# Reshaping an antibody interface around a loop proline

A proline on a surface loop lies at the center of this site on a putative pterin-4-alpha-carbinolamine dehydratase from Pseudomonadota. Its rigid ring offered a nonpolar surface to the starting binder, an antibody Fv. Every structure and every effect on binding described here was computed, not measured.

Target sequence: MMDTPLTQRRCHELHGAPDHLTQARVMELIGQLHPDWKLGPHGDAIVREFRFKKFHEGMMFANAVAWVAERENHHPELRLRYNSCAVHFRTHSVGGLSENDFICAAKIDALLAG

Starting design: VH: QVQLQESGPGLVKPSETLSLTCTVSGFLNSKEALHWVRQAPGKGLEWLGVIIRRTIPYYNTPFTSRLTISVDTSKNQFSLKLSSVTAADTAVYYCARGRNFLIEHWGQGTLVTVSS VL: EIVLTQSPDFQSVTPKEKVTITCRASQSVIFALHWYQQKPDQSPKLLIKHTEVLMSGIPSRFSGSGSGTDFTLTINSLEAEDAATYYCQQGYSKQPTFGQGTKLEIK

Predicted starting complex, target first:
């Protein structure tokens, strides 16, 4: 059985500590994302800033992200500025990162794929 | 088993362009990171640059004006061009592959000497 | 630029001894620290990725630990074949860097 790509997975119900990812697993999963995703300074979140020429492009992107988040029932923090949107994923209920953070990040990467 | 093999001229004249090709055998996928690293004789490893997912290049800052990394997917190859070389560019050049900024597999290396 | 400083630069070691090599980063790389072995006249080989994950085929006498800025490669019972130069590499930034290397020789 080979790895199912993150974009083909679905976010799943979380049960606290069993769903908290180990350090090694986090590093494997972040390596599967676009290189602009990075760990936050405390290692408990992943962040990517998307840049746009005009505010409405960022707003349209934010709405597409919201669609993914609603479908997956897993939501980011969004920081929308005039020409950028920063997408932050973390999973408060596990005290750090869960697989759902990476599933959603990969699906957001796919929104801008060619 | 993934293998990488560097090829190109072993001698390059000062001020000319160093051009190397790396042929990748085995499976090549779109998530790969393809690196160039060099090692001057008796010295340590120096990262030169990477092209990620075939399209996203990152170059070591001192080399940004001289270095180009490109991919030819039809030939399973990626290449290095380093312009305006000097004797300081004499080194063993390695191609390598991995994921983002992790280097997993290295080629055997090829010595390039810059001399008139 | 994230500078990695290894210690020691060189060590002459008796077989079966425990060897510890350190790598200190000028700023946090969290867990994105990797270790390579380079034997004489060979290309580097990845030993440990992500601070502590031992690569397939690497003997269990090798281990890695640390986080943030301070990292350690340990060889618990040195064998003659471990004579090599060891490099740490950070992959956290978009400007990967290597430490200067630690050369181990057998007495």
């Amino acid at each position: 059985m080979m790895d199912t790509p993150l974009t083909q997975r679905r976010c799943h119900e979380l049960h606290g500590a069993p769903d908290h990812l180990t350090q090694a697993r986090v590093m494997e999963l972040i390596g599967q994302l676009h290189p602009d995703w990075k760990l936050g300074p405390h290692g408990d979140a992943i962040v990517r800033e998307f840049r746009f020429k005009k505010f409405h492009e960022g707003m349209m992107f934010a709405n597409a992200v919201a669609w993914v988040a609603e479908r997956e029932n897993h939501h980011p923090e969004l920081r929308l500025r005039y020409n950028s949107c920063a997408v932050h994923f973390r999973t408060h209920s596990v005290g750090g990162l869960s697989e759902n953070d990476f599933i959603c990040a990969a699906k957001i990467d796919a929104l801008l794929a060619g | 088993q993934v293998q990488l093999q560097e090829s190109g001229p072993g001698l390059v004249k000062p001020s000319e362009t160093l051009s190397l090709t790396c042929t990748v055998s085995g499976f090549l996928n779109s998530k790969e990171a393809l690196h160039w690293v060099r090692q001057a004789p008796g010295k340590g490893l120096e990262w030169l640059g990477v092209i990620i997912r075939r399209t996203i290049p990152y170059y070591n800052t001192p080399f940004t004006s001289r270095l180009t990394i490109s991919v030819d997917t039809s030939k399973n190859q990626f290449s290095l061009k380093l312009s305006s070389v000097t004797a300081a560019d004499t080194a063993v050049y390695y191609c390598a592959r991995g994921r983002n900024f992790l280097i997993e597999h290295w080629g055997q290396g090829t010595l390039v000497t810059v001399s008139s | 630029e994230i500078v990695l400083t290894q210690s020691p630069d060189f060590q002459s070691v008796t077989p079966k001894e425990k060897v510890t090599i350190t790598c200190r980063a000028s700023q946090s790389v969290i867990f994105a620290l990797h270790w390579y072995q380079q034997k004489p006249d060979q290309s580097p080989k990845l030993l440990i990725k992500h601070t502590e994950v031992l690569m397939s085929g690497i003997p269990s006498r090798f281990s890695g630990s640390g986080s943030g800025t301070d990292f350690t490669l340990t060889i618990n019972s040195l064998e003659a074949e471990d004579a090599a130069t060891y490099y740490c590499q950070q992959g956290y930034s978009k400007q990967p860097t290597f430490g200067q290397g630690t050369k181990l020789e057998i007495k």

Residues are numbered sequentially along each chain, not by an antibody convention.

Heavy-chain I52, I56, Y58, N100 and F101 surrounded that proline, target P35, while heavy-chain R53 and N100 hydrogen-bonded to the nearby target backbone. Light-chain F31 and H50 rested on the neighboring helix, and light-chain K49 and K94 formed salt bridges with target E28 and D36, respectively.

## 1. Light-chain K94S

Light-chain K94S, in CDR-L3, was predicted to be neutral and was not kept. Serine gave up the salt bridge with target D36 and only grazed target K38. New contacts elsewhere, including a backbone hydrogen bond from light-chain Y92 to target K38, may have compensated.

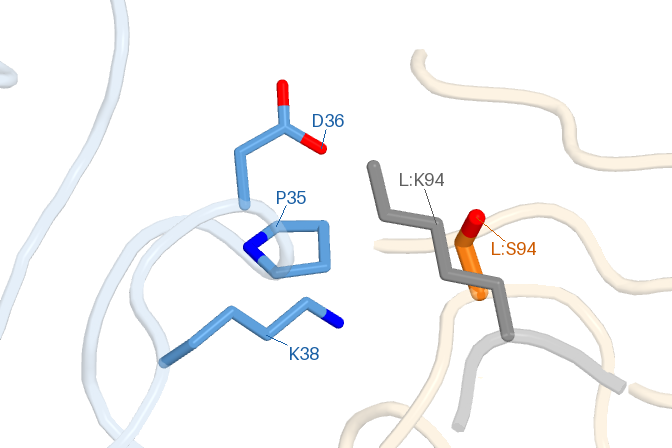
Light-chain K94S is shown with the old side chain in gray, the new one in orange, and target P35, D36 and K38 in blue. Each close-up shows one of several predicted models, with close polar atoms joined by dashes; a bond that most other predictions lack is treated as absent in the text.

## 2. Heavy-chain N100Q

Heavy-chain N100Q, in CDR-H3, ranked worse than the starting design. Asparagine had hydrogen-bonded to the backbone of target L33 and lain against P35. Glutamine did both and also reached the backbone of target I30 and G31, but light-chain K49 lost its salt bridge. Accommodating the longer side chain may have cost more than its extra hydrogen bonds returned.

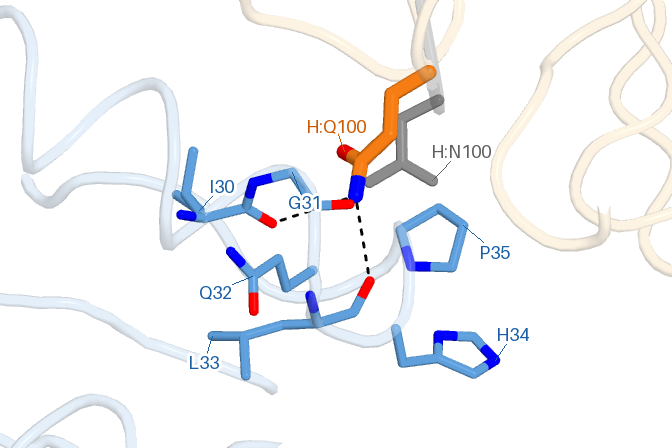
Heavy-chain N100Q is shown beside target I30 through P35.

## 3. Heavy-chain I56H and light-chain K49R/T51H

Combining heavy-chain I56H with light-chain K49R/T51H gave a large predicted loss. In CDR-H2, I56 had touched target H34 and P35; in the light chain, framework K49 had paired with target E28, while T51 in CDR-L2 had no consistent partner. The mutant could not be placed reliably on the target, and no single change can be blamed.

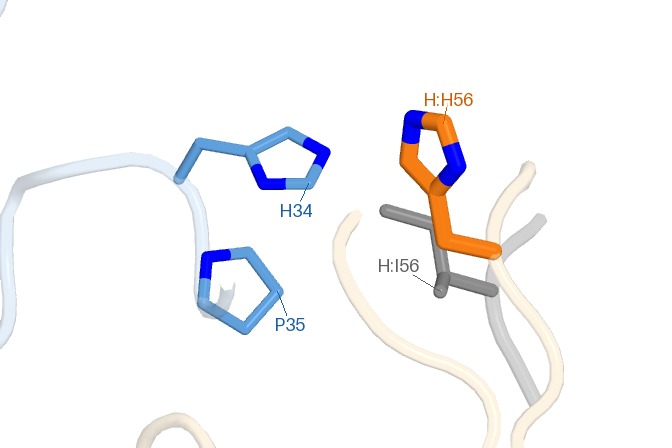
Heavy-chain I56H appears with target H34 and P35.

## 4. Light-chain Y92L

Light-chain Y92L, in CDR-L3, ranked about level with the starting design, so tyrosine stayed. Leucine lost the hydrogen bond to the backbone of target L39, and heavy-chain Y58 lost its bond to target D36. Light-chain H50 newly engaged target E28, perhaps balancing these losses.

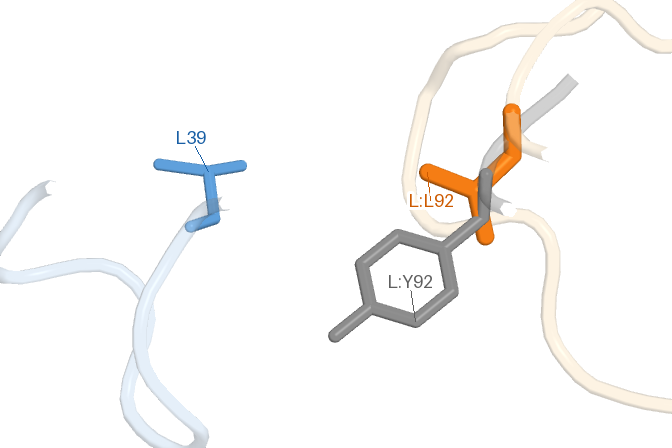
Light-chain Y92L is drawn with target L39.

## 5. Heavy-chain N100Y

Heavy-chain N100Y was predicted to impair binding severely. No dependable model of the complex emerged. A bulky ring plausibly did not fit where asparagine had tucked against the target's L33 backbone and P35.

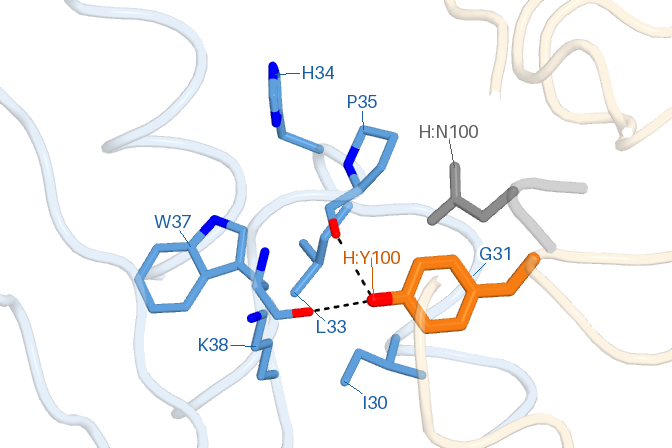
Heavy-chain N100Y is shown among target residues including L33, P35 and W37.

## 6. Light-chain K94N

Light-chain K94N brought a predicted gain, and this mutant became the best design so far. The salt bridge with target D36 gave way to hydrogen bonds with both D36 and K38. An amide can donate and accept hydrogen bonds, which suits neighboring acidic and basic residues.

Heavy-chain R99 and light-chain Y92 also gained contacts, while heavy-chain I56 slipped off target P35. The same gains had accompanied the neutral serine change, so asparagine's own bonds are the likelier explanation.

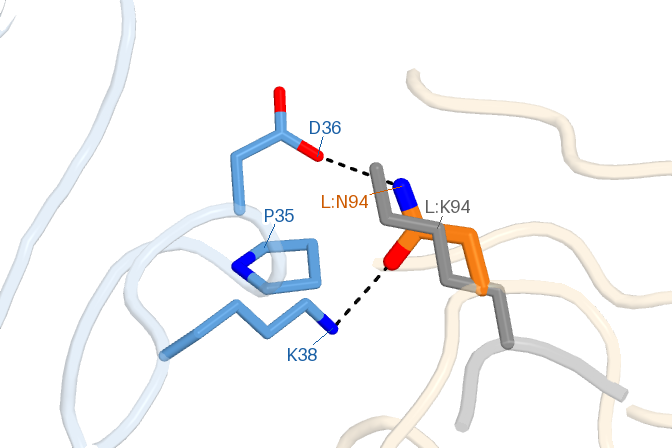
Light-chain K94N appears with target P35, D36 and K38.

## 7. Heavy-chain N100D/F101Y and light-chain N94D

Heavy-chain N100D/F101Y with light-chain N94D ranked far worse than the best design so far. The binding arrangement became uncertain, leaving only the old contacts as clues. Aspartate lacks the amide donor that the asparagines could offer to target L33 and D36, and tyrosine adds polarity to a ring that had lain on target P35. Any of these changes could have contributed.

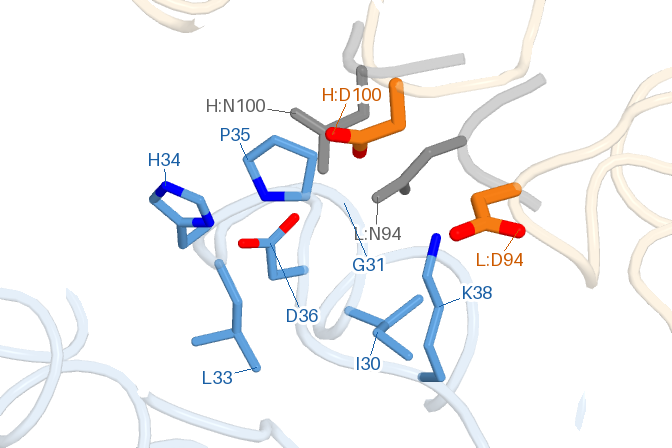
Heavy-chain N100D and light-chain N94D are shown with target residues including L33, P35, D36 and K38.

## 8. Light-chain S93E

Light-chain S93E, in CDR-L3, was predicted to be deleterious. Like serine, glutamate merely brushed target K38, and light-chain Y92 lost its packing against that lysine. Placing an opposite charge nearby was not enough to create a salt bridge.

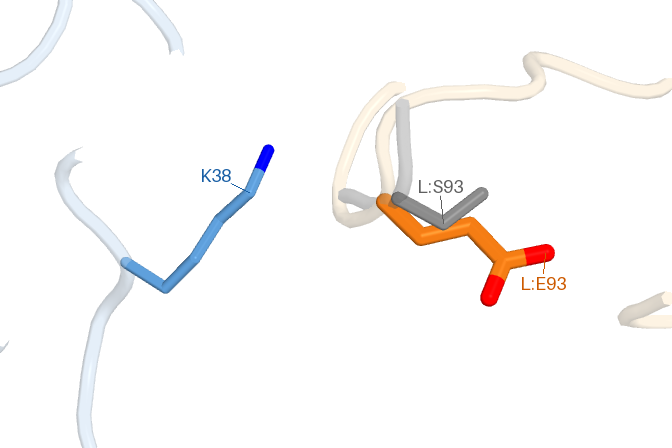
Light-chain S93E is drawn beside target K38.

## 9. Heavy-chain F101Y

On its own, heavy-chain F101Y in CDR-H3 produced a large predicted loss. The ring still met target P35, but light-chain N94 lost its hydrogen bonds to target D36 and K38, and light-chain Y92 lost its backbone bond to K38. The added hydroxyl may have disturbed this adjacent polar network, which could also help explain mutant 7.

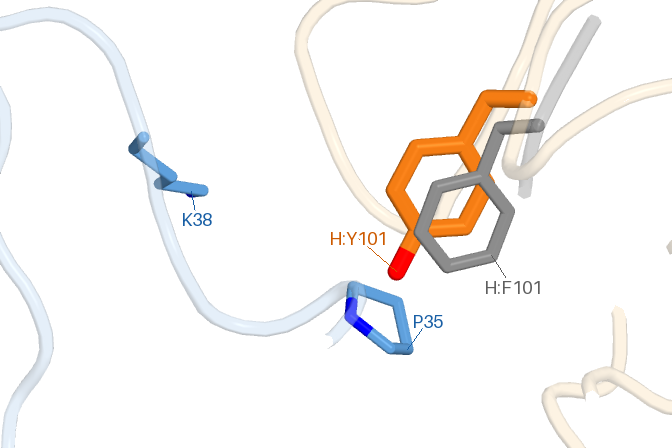
Heavy-chain F101Y appears with target P35 and K38.

## 10. Light-chain T51K

Light-chain T51K was predicted to be strongly deleterious. Both side chains made only glancing contact with target Q23, so local contacts do not explain the result. Across the interface, heavy-chain R53 and N100 lost their bonds to the backbone of target Q32 and L33, respectively, suggesting a shift in how the antibody sat.

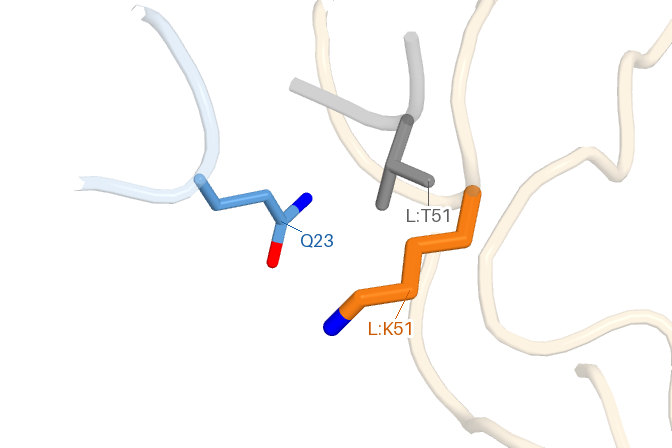
Light-chain T51K is shown near target Q23.

## 11. Light-chain I30V

Light-chain I30V, in CDR-L1, was predicted to improve binding and was carried forward with K94N. Valine stayed against target L39 but no longer reached P41. A smaller branched side chain may fit this loop more comfortably, although the contacts alone do not account for the gain.

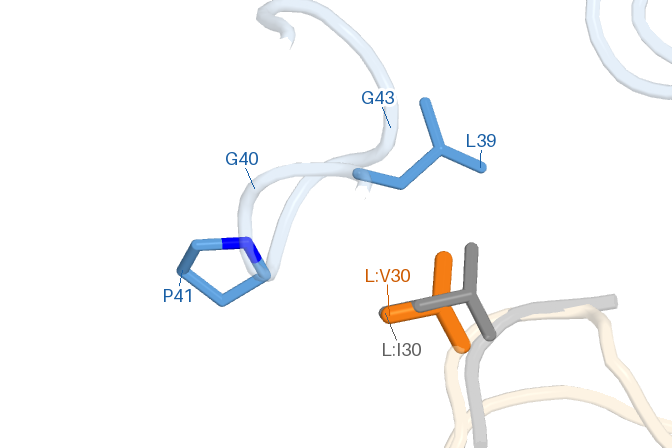
Light-chain I30V is drawn with target L39, G40, P41 and G43.

## 12. Heavy-chain P57T/R99T and light-chain F31W

Heavy-chain P57T/R99T with light-chain F31W ranked better, and all three changes entered the best design so far. Heavy-chain position 57, in CDR-H2, had no lasting target contact before or after, and position 99, in CDR-H3, remained against target G31.

In CDR-L1, phenylalanine had covered target Q23, M27 and L39. Tryptophan kept these contacts, extended to V26 and G43, and hydrogen-bonded to Q23. Its broad ring and NH group suit a nonpolar patch with a polar edge. That makes F31W a plausible contributor, but it was never tested alone.

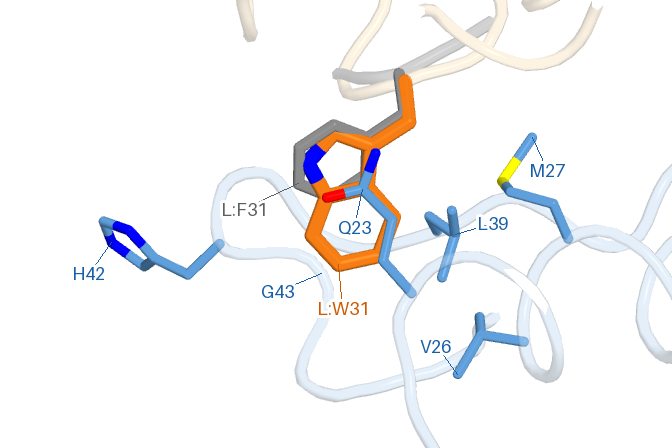
Light-chain F31W appears with target Q23, V26, M27, L39, H42 and G43.

## 13. Heavy-chain N100Q

In this new background, heavy-chain N100Q gave a large predicted loss. Glutamine still lay against target P35, but its hydrogen bond moved from the backbone of L33 to that of P35. Together with mutant 2, this suggests that side-chain length mattered even when the amide was preserved.

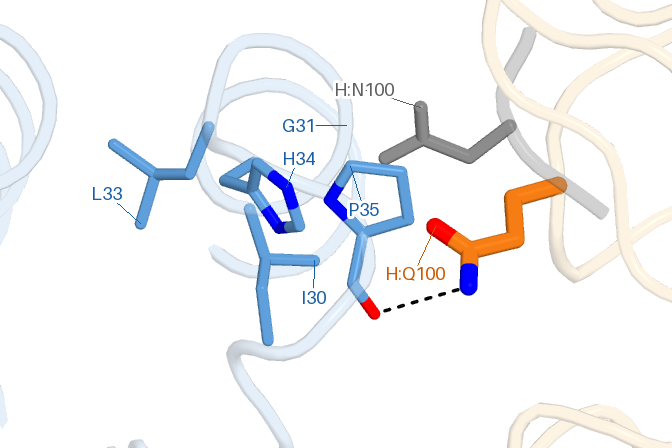
Heavy-chain N100Q is shown with target I30, G31, L33, H34 and P35.

## 14. Heavy-chain R53G/T99R/N100Q

Heavy-chain R53G/T99R/N100Q was predicted to impair binding. Glycine in CDR-H2 removed arginine's bonds to the backbone of target Q32 and L33, and light-chain N94 lost its hydrogen bonds too. Meanwhile, heavy-chain R99 bonded to the target backbone at G31, and Q100 at I30, G31 and L33. The loss was milder than with N100Q alone, so these bonds may have offered partial compensation.

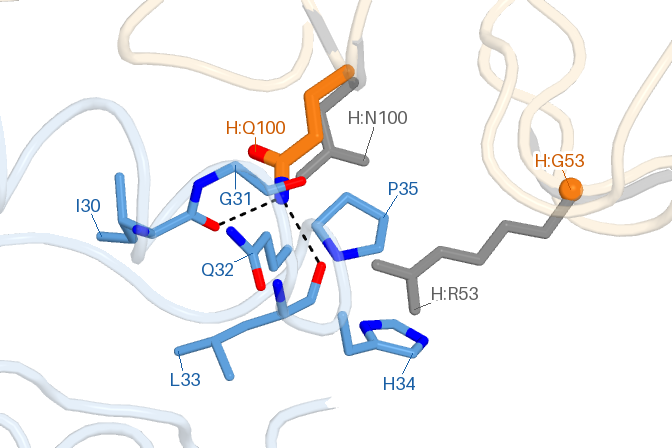
Heavy-chain R53G and N100Q are drawn beside target I30 through P35.

## 15. Heavy-chain R53Y and light-chain E52A/Y92R

The mutant carrying heavy-chain R53Y and light-chain E52A/Y92R ranked far worse. Heavy-chain Y53 held the backbone of target L33 but not Q32. Light-chain R92 kept the bond to target L39 but lost the packing on K38 and L39 and the backbone bond to K38. Alanine in CDR-L2 gave up a marginal contact with target Q23. The cost may have been spread over several changes.

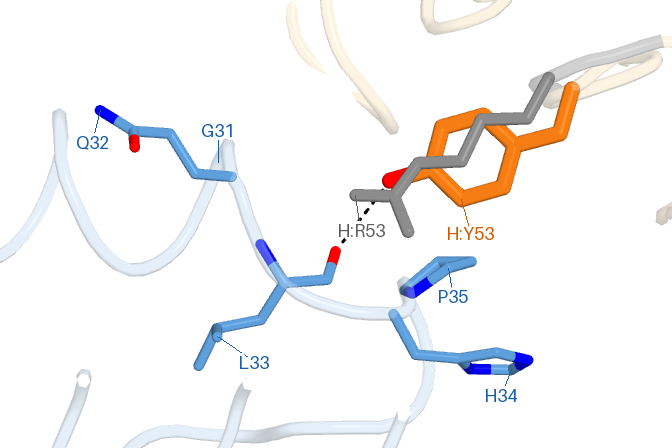
Heavy-chain R53Y appears with target G31 through P35.

## 16. Light-chain H50M

Light-chain H50M, in CDR-L2, led to a large predicted loss. Methionine preserved the packing on target M27 and added a backbone hydrogen bond to Q23. However, light-chain K49 lost its salt bridge, heavy-chain T99 left target G31, and heavy-chain N100 lost its bond to target L33. Histidine's compact, polar ring may have helped seat the antibody along the helix.

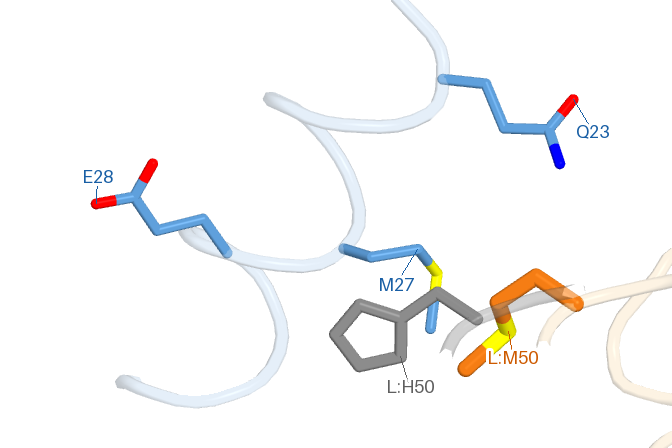
Light-chain H50M is shown with target Q23, M27 and E28.

## 17. Heavy-chain N100L

Heavy-chain N100L was predicted to be highly deleterious, and no trustworthy bound structure resulted. Leucine is close to asparagine in size, but its side chain cannot hydrogen-bond. It may therefore have left the backbone of target L33 without a polar partner.

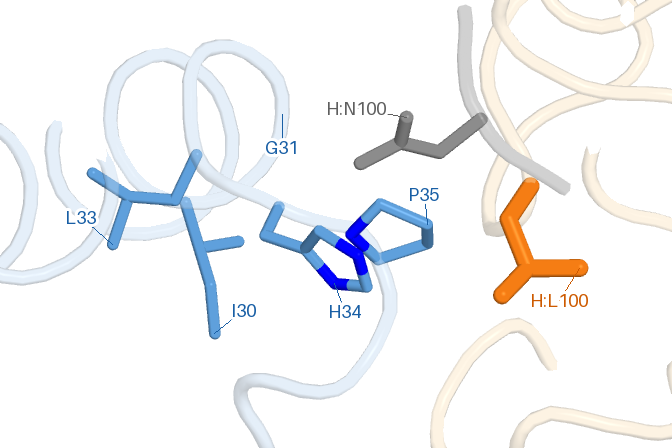
Heavy-chain N100L is drawn with target I30, G31, L33, H34 and P35.

## 18. Heavy-chain Y58F

Heavy-chain Y58F, in CDR-H2, left predicted binding essentially unchanged and was not adopted. Phenylalanine stayed against target P35 without the hydrogen bond to D36, suggesting that the ring mattered more than its hydroxyl.

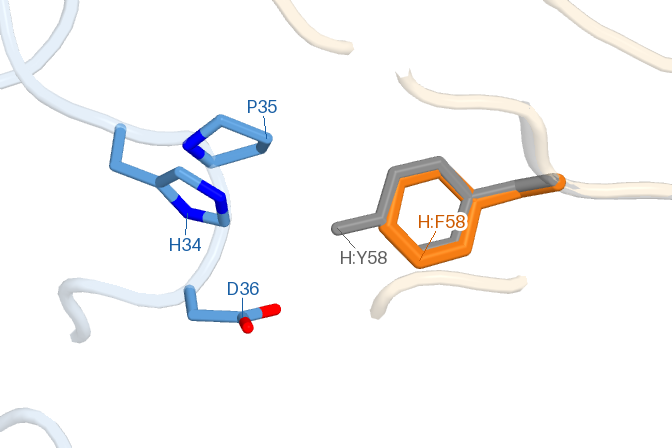
Heavy-chain Y58F appears with target H34, P35 and D36.

## The final design

The best design overall was mutant 12, carrying heavy-chain P57T/R99T and light-chain I30V/F31W/K94N. It ranked far better than the starting design, and its interface was predicted with confidence.

Final design: VH: QVQLQESGPGLVKPSETLSLTCTVSGFLNSKEALHWVRQAPGKGLEWLGVIIRRTITYYNTPFTSRLTISVDTSKNQFSLKLSSVTAADTAVYYCARGTNFLIEHWGQGTLVTVSS VL: EIVLTQSPDFQSVTPKEKVTITCRASQSVVWALHWYQQKPDQSPKLLIKHTEVLMSGIPSRFSGSGSGTDFTLTINSLEAEDAATYYCQQGYSNQPTFGQGTKLEIK

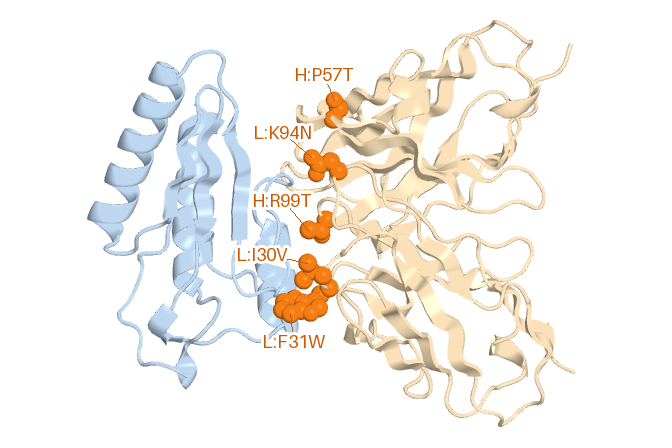
The whole final complex is shown with the target in pale blue, the binder in pale orange and the side chains that differ from the start as orange spheres.

## What this target wants from a binder

Around target P35, the predictions favor a largely nonpolar enclosure of heavy-chain I52, I56, Y58 and F101. Position 58 accepted either tyrosine or phenylalanine, whereas 101 strongly preferred phenylalanine. For the adjacent target backbone, they favor the short amide of heavy-chain N100 over longer, aromatic or aliphatic replacements. Heavy-chain R53 also donated hydrogen bonds there, although it was only changed in combinations.

In the light chain, the predictions favor asparagine at 94 to bridge target D36 and K38, a small branched residue at 30 against target L39, and histidine at 50 against target M27. Tryptophan at 31 probably suits the patch between helix and loop, with K49 and Y92 supplying supporting contacts.

The predictions argue against glutamate at light-chain 93, lysine at 51 and methionine at 50. More broadly, they favor preserving the hydrogen bonds of heavy-chain N100 and light-chain N94 over adding contacts at their expense.